The target is a multi-ubiquitin domain-containing protein from Hyphomicrobiales.

Target sequence, possibly a single domain: MANPNADTVEIFVNTQPHHVSKGEISHADLVKIAYGVVGEEVRGYSVTYERGPNPDKPDDVLPFGGSIKVKKDMRFDVFPTGRS

Starting antibody Fv, with heavy (HC) and light (LC) variable domains each numbered sequentially: VH: QVQLQESGPGLVKPSETLSLTCTVSGGSMKGYKWSWIRQPPGKGLEWIGYINYKGIAQYNPSLKSRVTISVDTAKNQFSLNLNSVTAADTAVYYCARSARILVDPDDYFRTMDVWGQGTPVTVSS VL: DIVMTQSPLSLPVTPGEPASMSCRSSQSLQLSDGYNLLDWYLQKPGQSPQLLIYLASYRASGVSDRFSGSGSGTNFTLKISRVEAEDVGVYYCMQDYRRPYTFGPGTKVDIK

Co-folded model of the target and the binder:
């Protein structure tokens, strides 16, 4: 009867849907979701988001070491730093 | 109120770079996405990409290797550079503003509510 | 990429009569909260596109109530209750559910 994902929300990472826990998601979490990379190497990735929870900054950068409250249908883009 | 106007050369030689500028008048660039869309002669519309006032951009993957969108908030302008053009890049190029829709306070959507008049670009020897 | 199709591609109309056109997407445009990320634009002859309908069914500011949008998931309809001469042009649907954002090929509305 209960939805097994009742404590999760759907977000998009590099256009792909993912179900993540409600609450905060970190830069490191998103790099892991997108590329499977963990540890010091996550510093080499940039994260941007759209449809964020702050109406003054709905589309912005999520910096290394940062976290943001997850809002359903947020769009995250994760890519290596220095891409031209 | 808010008005967008494309400018740039109407003729570009193959292999060169197409450069266009959109000037925004009657409003601030903050809080919006600023888009480029093109329409080849007699054909439909193609989304090229968008940028916000902080310079965060997203591009159509079909053009990503050749396209750059940039913003100059001091001039209230954003620009399109498309490298290595061919005849397939001949089109009318539009700039547009994507504004937030406040249908539900918990949701955040955007739609292209203001468009420039478009500028034709021909790629020809 | 999400492929958008429209039918008919050409729609001859008589002023005063209703008109209807459809838009289909290759995958659902519906978010988990039920909103459908489908917009309709009208491009009148010699003009740039203008927004008519957003989120499948909401009319943009200043758009006549003769226009209505409906549908969900993969199947969407735009209706004109009584066609007027100023309604001539090409009607495009567009999705912004997933990048790249894509348009349908358009339905060209002409007076018979």
């Amino acid at each position: 009867m209960a939805n097994p994902n009742a404590d999760t929300v759907e977000i998009f990472v590099n256009t792909q849907p993912h179900h993540v826990s409600k609450g905060e998601i970190s830069h490191a979490d998103l790099v892991k979701i997108a590329y499977g990379v963990v540890g010091e190497e996550v510093r080499g990735y940039s994260v941007t988001y759209e449809r964020g929870p702050n109406p003054d900054k709905p589309d912005d950068v999520l910096p290394f070491g940062g976290s943001i409250k997850v809002k359903k249908d947020m769009r995250f883009d994760v890519f290596p730093t220095g891409r031209s | 109120q808010v008005q967008l106007q494309e400018s740039g050369p109407g003729l570009v030689k193959p292999s060169e770079t197409l450069s266009l500028t959109c000037t925004v008048s009657g409003g601030s660039m903050k809080g919006y996405k600023w888009s480029w869309i093109r329409q080849p002669p007699g054909k439909g519309l193609e989304w090229i990409g968008y940028i916000n006032y902080k310079g965060i951009a997203q591009y159509n993957p079909s053009l990503k290797s050749r396209v750059t969108i940039s913003v100059d908030t001091a001039k209230n302008q954003f620009s399109l550079n498309l490298n290595s053009v061919t005849a397939a890049d001949t089109a009318v190029y539009y700039c547009a503003r994507s504004a937030r829709i406040l249908v539900d306070p918990d949701d955040y959507f955007r739609t292209m509510d203001v468009w420039g008049q478009g500028t034709p670009v021909t790629v020809s020897s | 990429d999400i492929v958008m199709t429209q039918s008919p591609l050409s729609l001859p109309v008589t002023p005063g009569e209703p008109a209807s056109m459809s838009c289909r997407s290759s995958q659902s445009l519906q978010l988990s909260d039920g909103y459908n990320l489908l917009d309709w634009y009208l491009q009148k002859p010699g003009q740039s596109p203008q927004l008519l309908i957003y989120l499948a069914s909401y009319r943009a500011s200043g758009v006549s109530d003769r226009f209505s949008g409906s549908g969900s998931g993969t199947n969407f309809t735009l209706k004109i209750s009584r066609v007027e001469a100023e309604d001539v042009g090409v009607y495009y649907c567009m999705q912004d559910y997933r990048r790249p954002y894509t348009f349908g090929p358009g339905t060209k509305v002409d007076i018979k």

Every structure and outcome here is a computed view of the interface, and none is a laboratory measurement.

Problem: What does LC R99→G do in CDR-L3?

Solution: It is computed to be strongly favorable and becomes the reference. The arginine forms salt bridges with target E50 and D77 but sits near the like charge of target R75. With glycine the pose shifts, and the loop's backbone hydrogen-bonds to target T15 and Q16. HC Y50 trades its hydrogen bond to target E50 for one to D77, while HC K54 loses its salt bridge to target D60. Removing the side chain probably lets the loop settle closer.

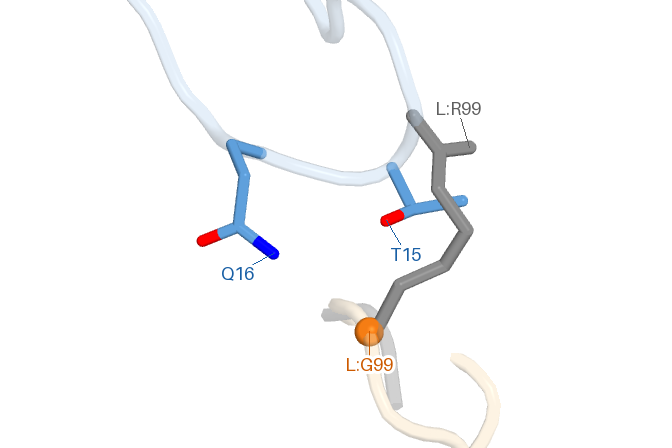
LC R99→G near target T15 and Q16, with the old binder laid onto the new pose, the old side chain gray, the new one orange and target residues blue. Only one of the repeated predictions is pictured each time, with dashes for its possible hydrogen bonds; the description keeps to bonds found in a majority of the models.

Problem: How does LC R98→H fare next door?

Solution: This replacement is expected to hurt, so R98 stays. Histidine keeps the packing on target P17 and adds F12, but loses arginine's hydrogen bond to Q16. That polar contact may be worth more than extra packing on this strand.

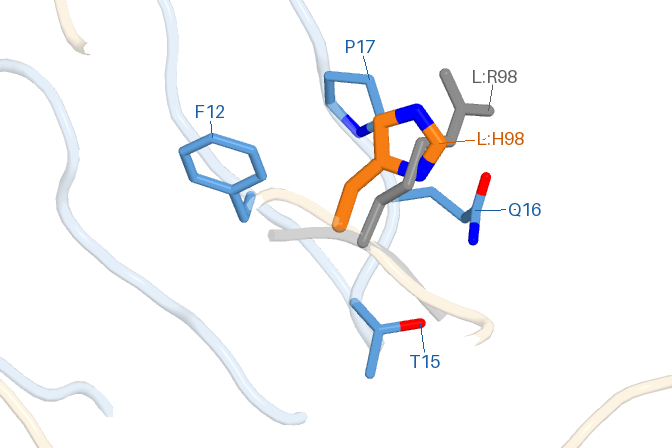
LC R98→H with target F12, T15, Q16 and P17.

Problem: What follows from HC T111→I in CDR-H3?

Solution: The change is expected to help and joins the reference. Neither threonine nor isoleucine touches the target consistently, so contacts do not explain the gain.

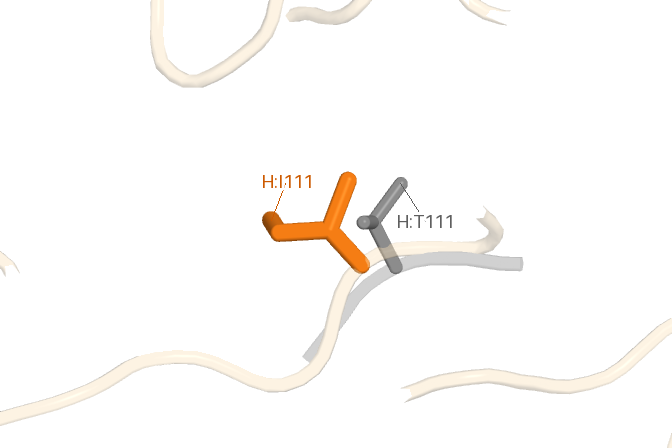
HC T111→I, with no target residue close enough to draw.

Problem: What is the effect of HC D107→I in the same loop?

Solution: It is computed to be about neutral, and the reference keeps D107. Aspartate pairs with the positive charges of target R51 and K71, whereas isoleucine only grazes R51. These salt bridges appear to contribute little overall.

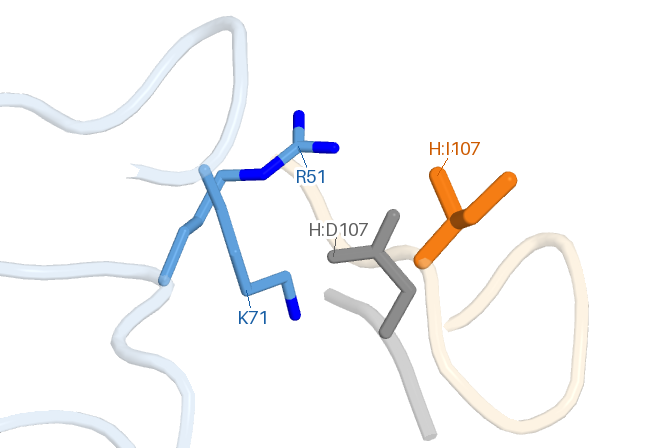
HC D107→I with target R51 and K71.

Problem: How does HC Y108→N compare, also in CDR-H3?

Solution: The round is computed to be strongly unfavorable, and Y108 stays. Tyrosine lies against target loop residues R51 and P58, and hydrogen-bonds to D59 and the R51 backbone. Asparagine keeps only the bond from its own backbone to R51. In this reference, the lost side-chain contacts may account for the drop.

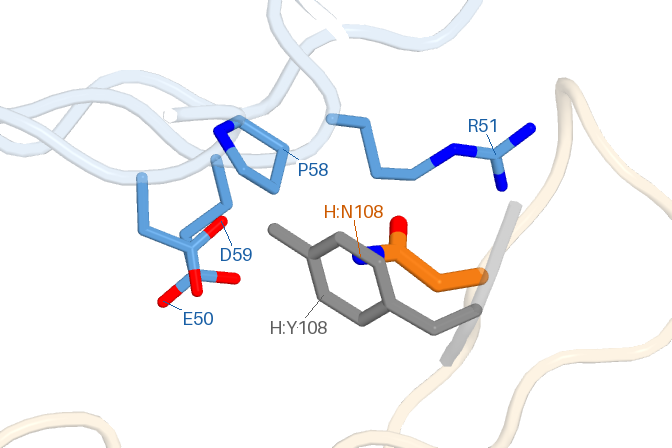
HC Y108→N with target E50, R51, P58 and D59.

Problem: And HC Y108→D?

Solution: This is expected to hurt badly and is set aside. Aspartate retains the backbone bond and packing with target R51, but gives up P58 and brings a negative charge near D59. A new backbone bond from LC D96 to target R75 seems not to compensate here.

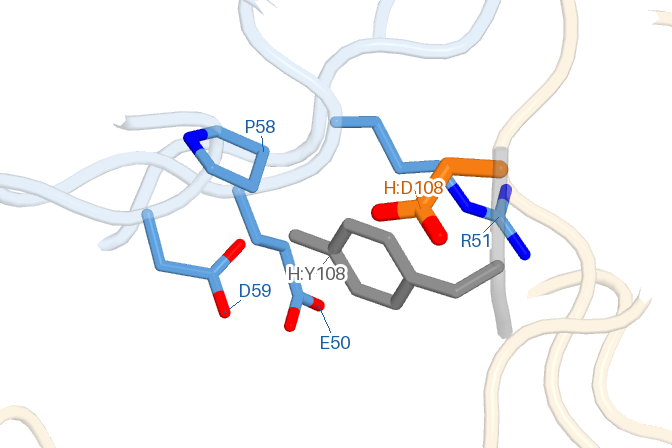
HC Y108→D with target E50, R51, P58 and D59.

Problem: What comes of HC I56→K + HC D107→T, in CDR-H2 and CDR-H3?

Solution: The pair is computed to be unfavorable, leaving the reference unchanged. Isoleucine rests on target strand residues T48, D77 and F79, while lysine keeps only F79. Threonine gives up the salt bridges to target R51 and K71, and HC Y50 loses its hold on target T15 and D77. The earlier tolerance at HC 107 casts suspicion on the lysine, but this round cannot separate the two.

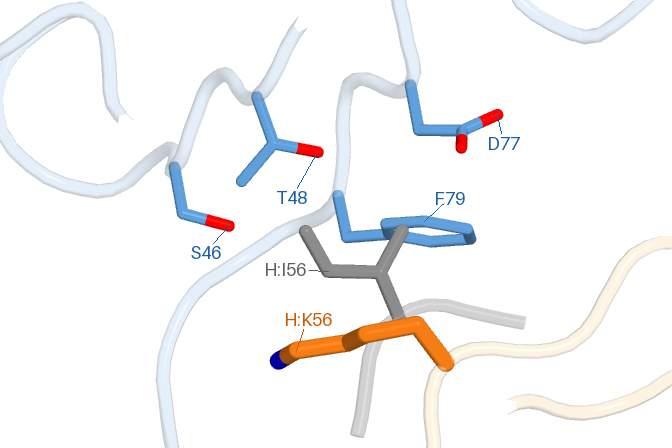
HC I56→K with target S46, T48, D77 and F79.

Problem: How about HC I56→D + LC Y101→S, in CDR-H2 and CDR-L3?

Solution: Together they are expected to hurt considerably, and neither is kept. Aspartate packs only on target F79, serine loses tyrosine's packing on target T15, and HC Y50 again lets go of target T15 and D77. An acid seems ill suited to a site beside D77, although either replacement could be responsible.

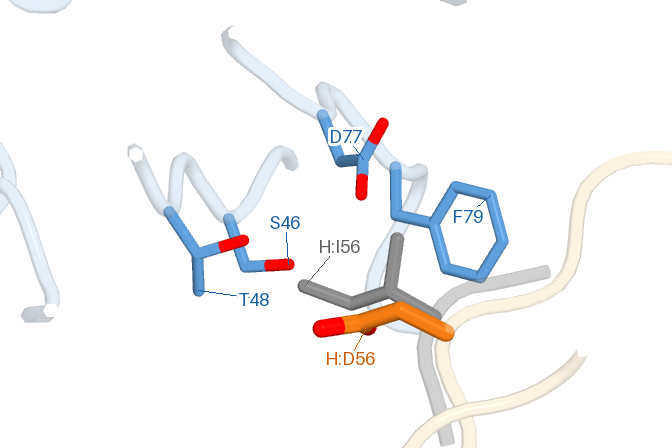
HC I56→D with target S46, T48, D77 and F79.

Problem: What happens with HC F109→E in CDR-H3?

Solution: The result is computed to be strongly unfavorable, so phenylalanine remains. Its ring lies against target R51, and glutamate forms a salt bridge there instead. An aromatic face can pair well with arginine without the cost of stripping water from an acid, which may explain the preference.

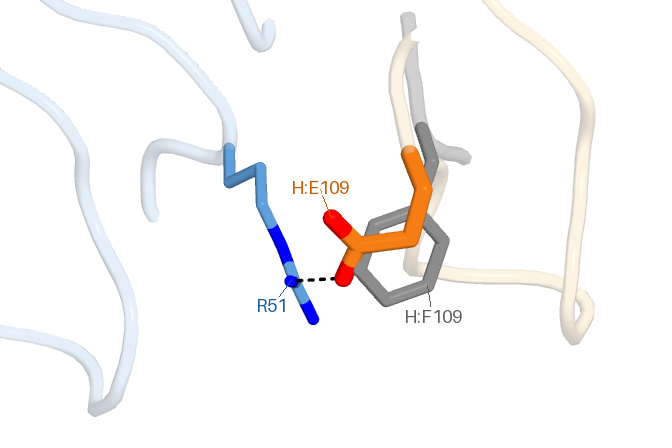
HC F109→E with target R51.

Problem: What does LC Y97→G do in CDR-L3?

Solution: It is expected to hurt greatly and is not carried forward. The backbone bond to target R75 survives, but the hydrogen bond to E10 and the packing on F12 disappear. LC R98 also loses target Q16 and P17, and LC G99 loses Q16. The tyrosine probably anchors this stretch of the loop.

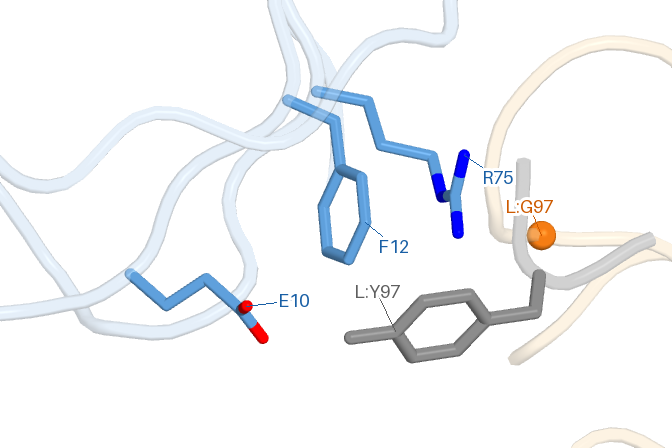
LC Y97→G with target E10, F12 and R75.

Problem: How does LC G99→A fare?

Solution: Alanine is computed to be strongly unfavorable, and glycine stays. The backbone bonds to target T15 and Q16 persist, and the methyl group packs on T15. However, HC Y50 loses its contacts with target T15 and D77. Since glycine also outperforms arginine, even a small side chain may crowd this spot or restrict the loop's shape.

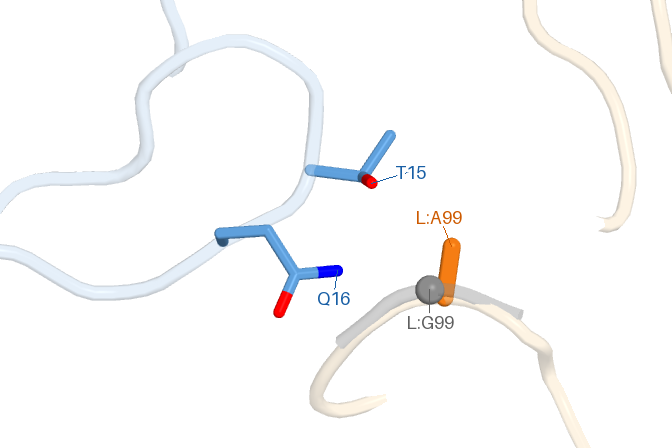
LC G99→A with target T15 and Q16.

Problem: What is the effect of HC K33→H in CDR-H1?

Solution: The replacement is expected to hurt, so the reference keeps lysine. Its salt bridge with target E50 becomes a hydrogen bond, and HC R110 stops packing on that glutamate. Histidine is shorter and mostly uncharged, which likely makes it a weaker partner for this acidic strand.

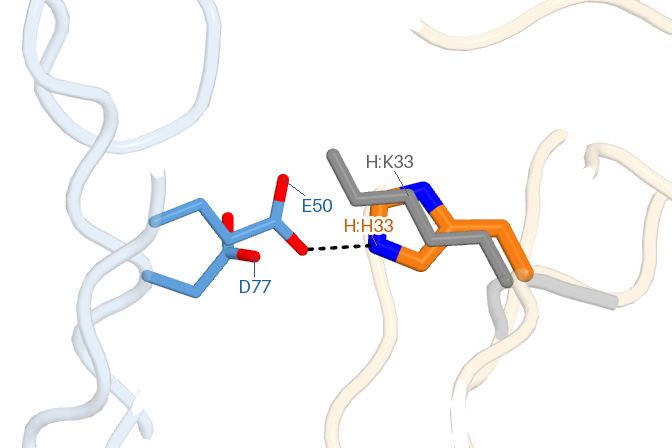
HC K33→H with target E50 and D77.

Problem: What about HC Y108→F?

Solution: It is computed to be unfavorable, though less so than asparagine or aspartate, and is not kept. Phenylalanine holds the packing on target P58 and its own backbone bond to R51. It loses the R51 packing and the side-chain hydrogen bonds to D59 and the R51 backbone, while HC K33 gains a salt bridge with target D77. In this setting, a ring alone seems to do only part of tyrosine's job.

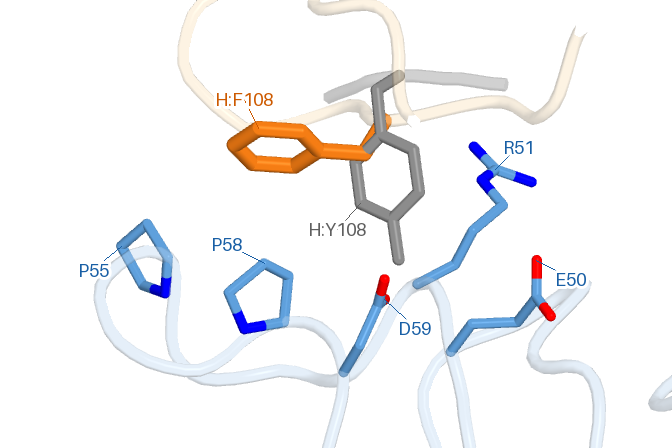
HC Y108→F with target E50, R51, P55, P58 and D59.

Problem: How does LC Y101→L compare in CDR-L3?

Solution: A large loss is predicted, and tyrosine stays. Leucine has no lasting contact with the target, so the packing on T15 goes, as does that of HC Y50 on target D77. Serine also fails to reach T15, suggesting that this position needs tyrosine's length or flat ring.

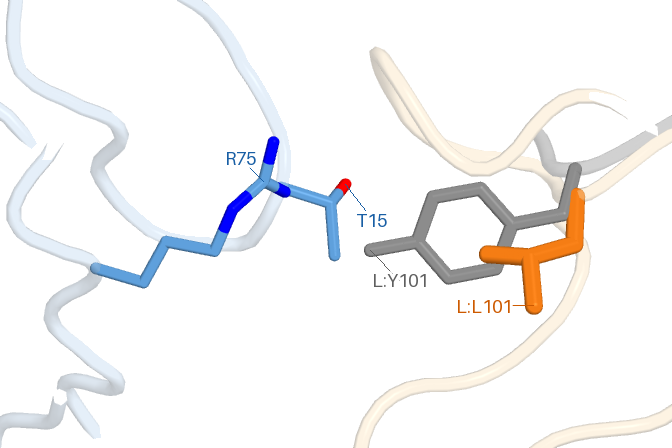
LC Y101→L with target T15 and R75.

Problem: What comes of HC I56→L + HC A99→S, in CDR-H2 and CDR-H3?

Solution: The pair is computed to be favorable, and both enter the reference. Leucine keeps target T48, D77 and F79 and extends to S46, V47 and V78, while HC A57 gains packing on F79. HC 99 makes no stable target contact before or after. Broader coverage of the strands is a plausible explanation, but a contribution from serine cannot be excluded.

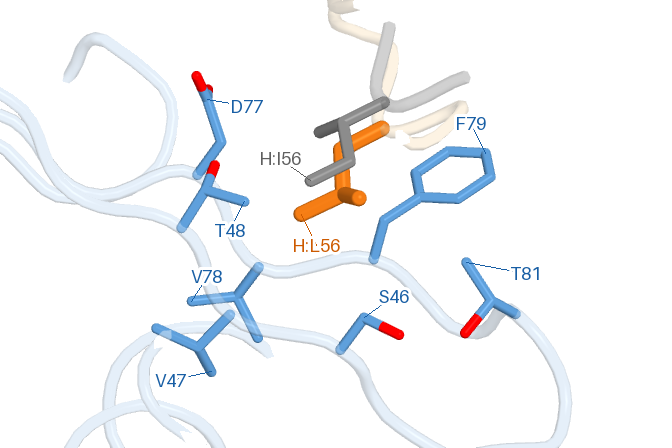
HC I56→L with target S46, V47, T48, D77, V78, F79 and T81.

Problem: What does HC L56→V then do?

Solution: Valine is expected to hurt, and leucine is retained. The shorter side chain touches only target D77 and F79, losing S46, V47, T48 and V78. With HC S99 held constant, this suggests that a nonpolar side chain here also needs enough reach to span the neighboring strands.

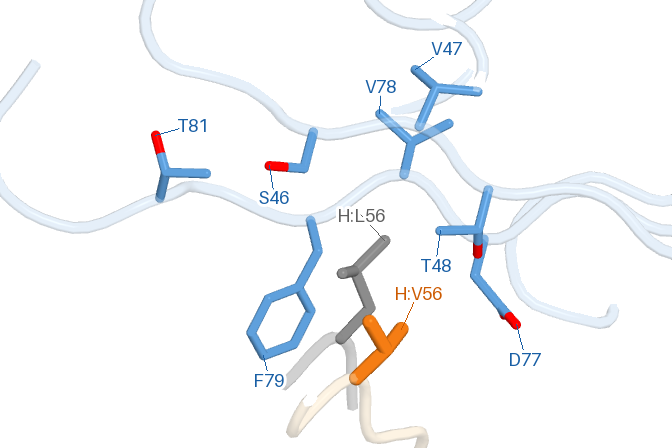
HC L56→V with target S46, V47, T48, D77, V78, F79 and T81.

Problem: How does HC Y108→W fare?

Solution: The prediction is essentially unchanged, and the reference keeps tyrosine. Tryptophan preserves the P58 packing and the backbone bond to R51 on the target, but loses tyrosine's other contacts. HC D106 now packs on target P55, and the LC S32 backbone bonds to target D73, possibly offsetting the loss.

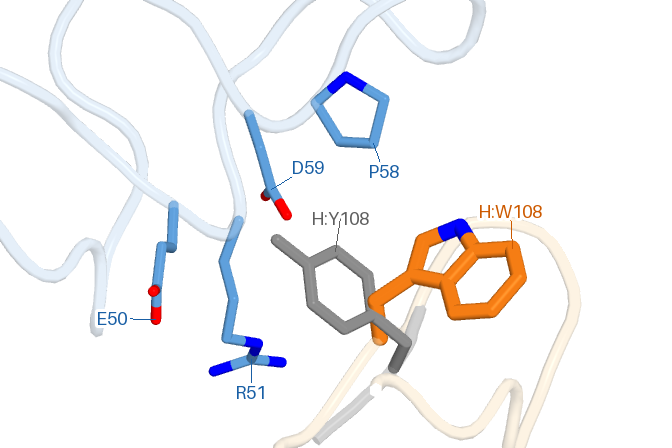
HC Y108→W with target E50, R51, P58 and D59.

Problem: What does HC Y108→D do in the current reference?

Solution: This time it is computed to be about neutral, and Y108 stays. As before, aspartate keeps target R51, loses P58 and sits near the like charge of D59. HC R100 swaps its salt bridge with target D59 for packing on P58, and the HC D106 backbone bonds to target K71. These adjustments may compensate, but the contacts do not fully explain the contrast with the earlier large loss. The value of Y108 appears to depend on the rest of the design.

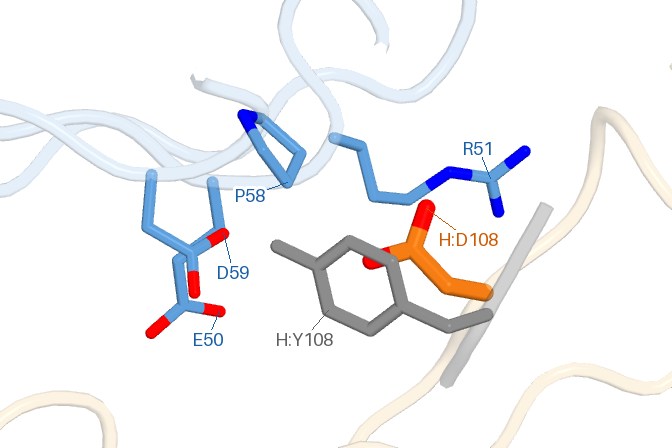
HC Y108→D with target E50, R51, P58 and D59.

The best design overall carries LC R99→G + HC T111→I + HC I56→L + HC A99→S. It is computed to be far more favorable than the start, and its interface is predicted with confidence.

Final sequence: VH: QVQLQESGPGLVKPSETLSLTCTVSGGSMKGYKWSWIRQPPGKGLEWIGYINYKGLAQYNPSLKSRVTISVDTAKNQFSLNLNSVTAADTAVYYCARSSRILVDPDDYFRIMDVWGQGTPVTVSS VL: DIVMTQSPLSLPVTPGEPASMSCRSSQSLQLSDGYNLLDWYLQKPGQSPQLLIYLASYRASGVSDRFSGSGSGTNFTLKISRVEAEDVGVYYCMQDYRGPYTFGPGTKVDIK

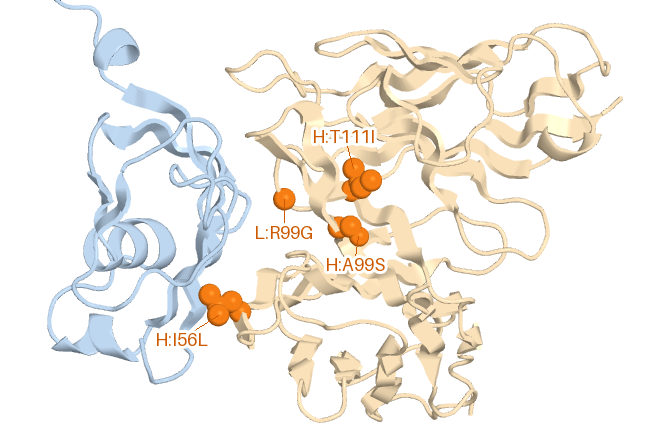
The final complex, with the target pale blue, the binder pale orange and side chains that differ from the start as orange spheres.

For this target, the predictions favor a CDR-L3 that lies close against target T15 and Q16, with glycine at LC 99. Around it, they favor tyrosine at LC 97 for target E10 and F12, arginine at LC 98 for Q16 and P17, and tyrosine at LC 101 for T15 and R75. On the target's strands, they favor lysine at HC 33 facing E50, and leucine at HC 56 spanning S46 to T48 and D77 to F79. Several unfavorable rounds loosen HC Y50 from target D77, so that contact seems worth preserving.

At the target's R51 loop, phenylalanine is preferred to glutamate at HC 109. Tyrosine is the most dependable choice at HC 108, although tryptophan and aspartate match it in the final background. HC 107 tolerates losing its charge, and isoleucine is favored at HC 111 without direct contact. The predictions discourage a side chain at LC 99, smaller residues at LC 97 or LC 101, and valine at HC 56, with charged residues there suspect as well. Here, a salt bridge is no guarantee of a better predicted fit.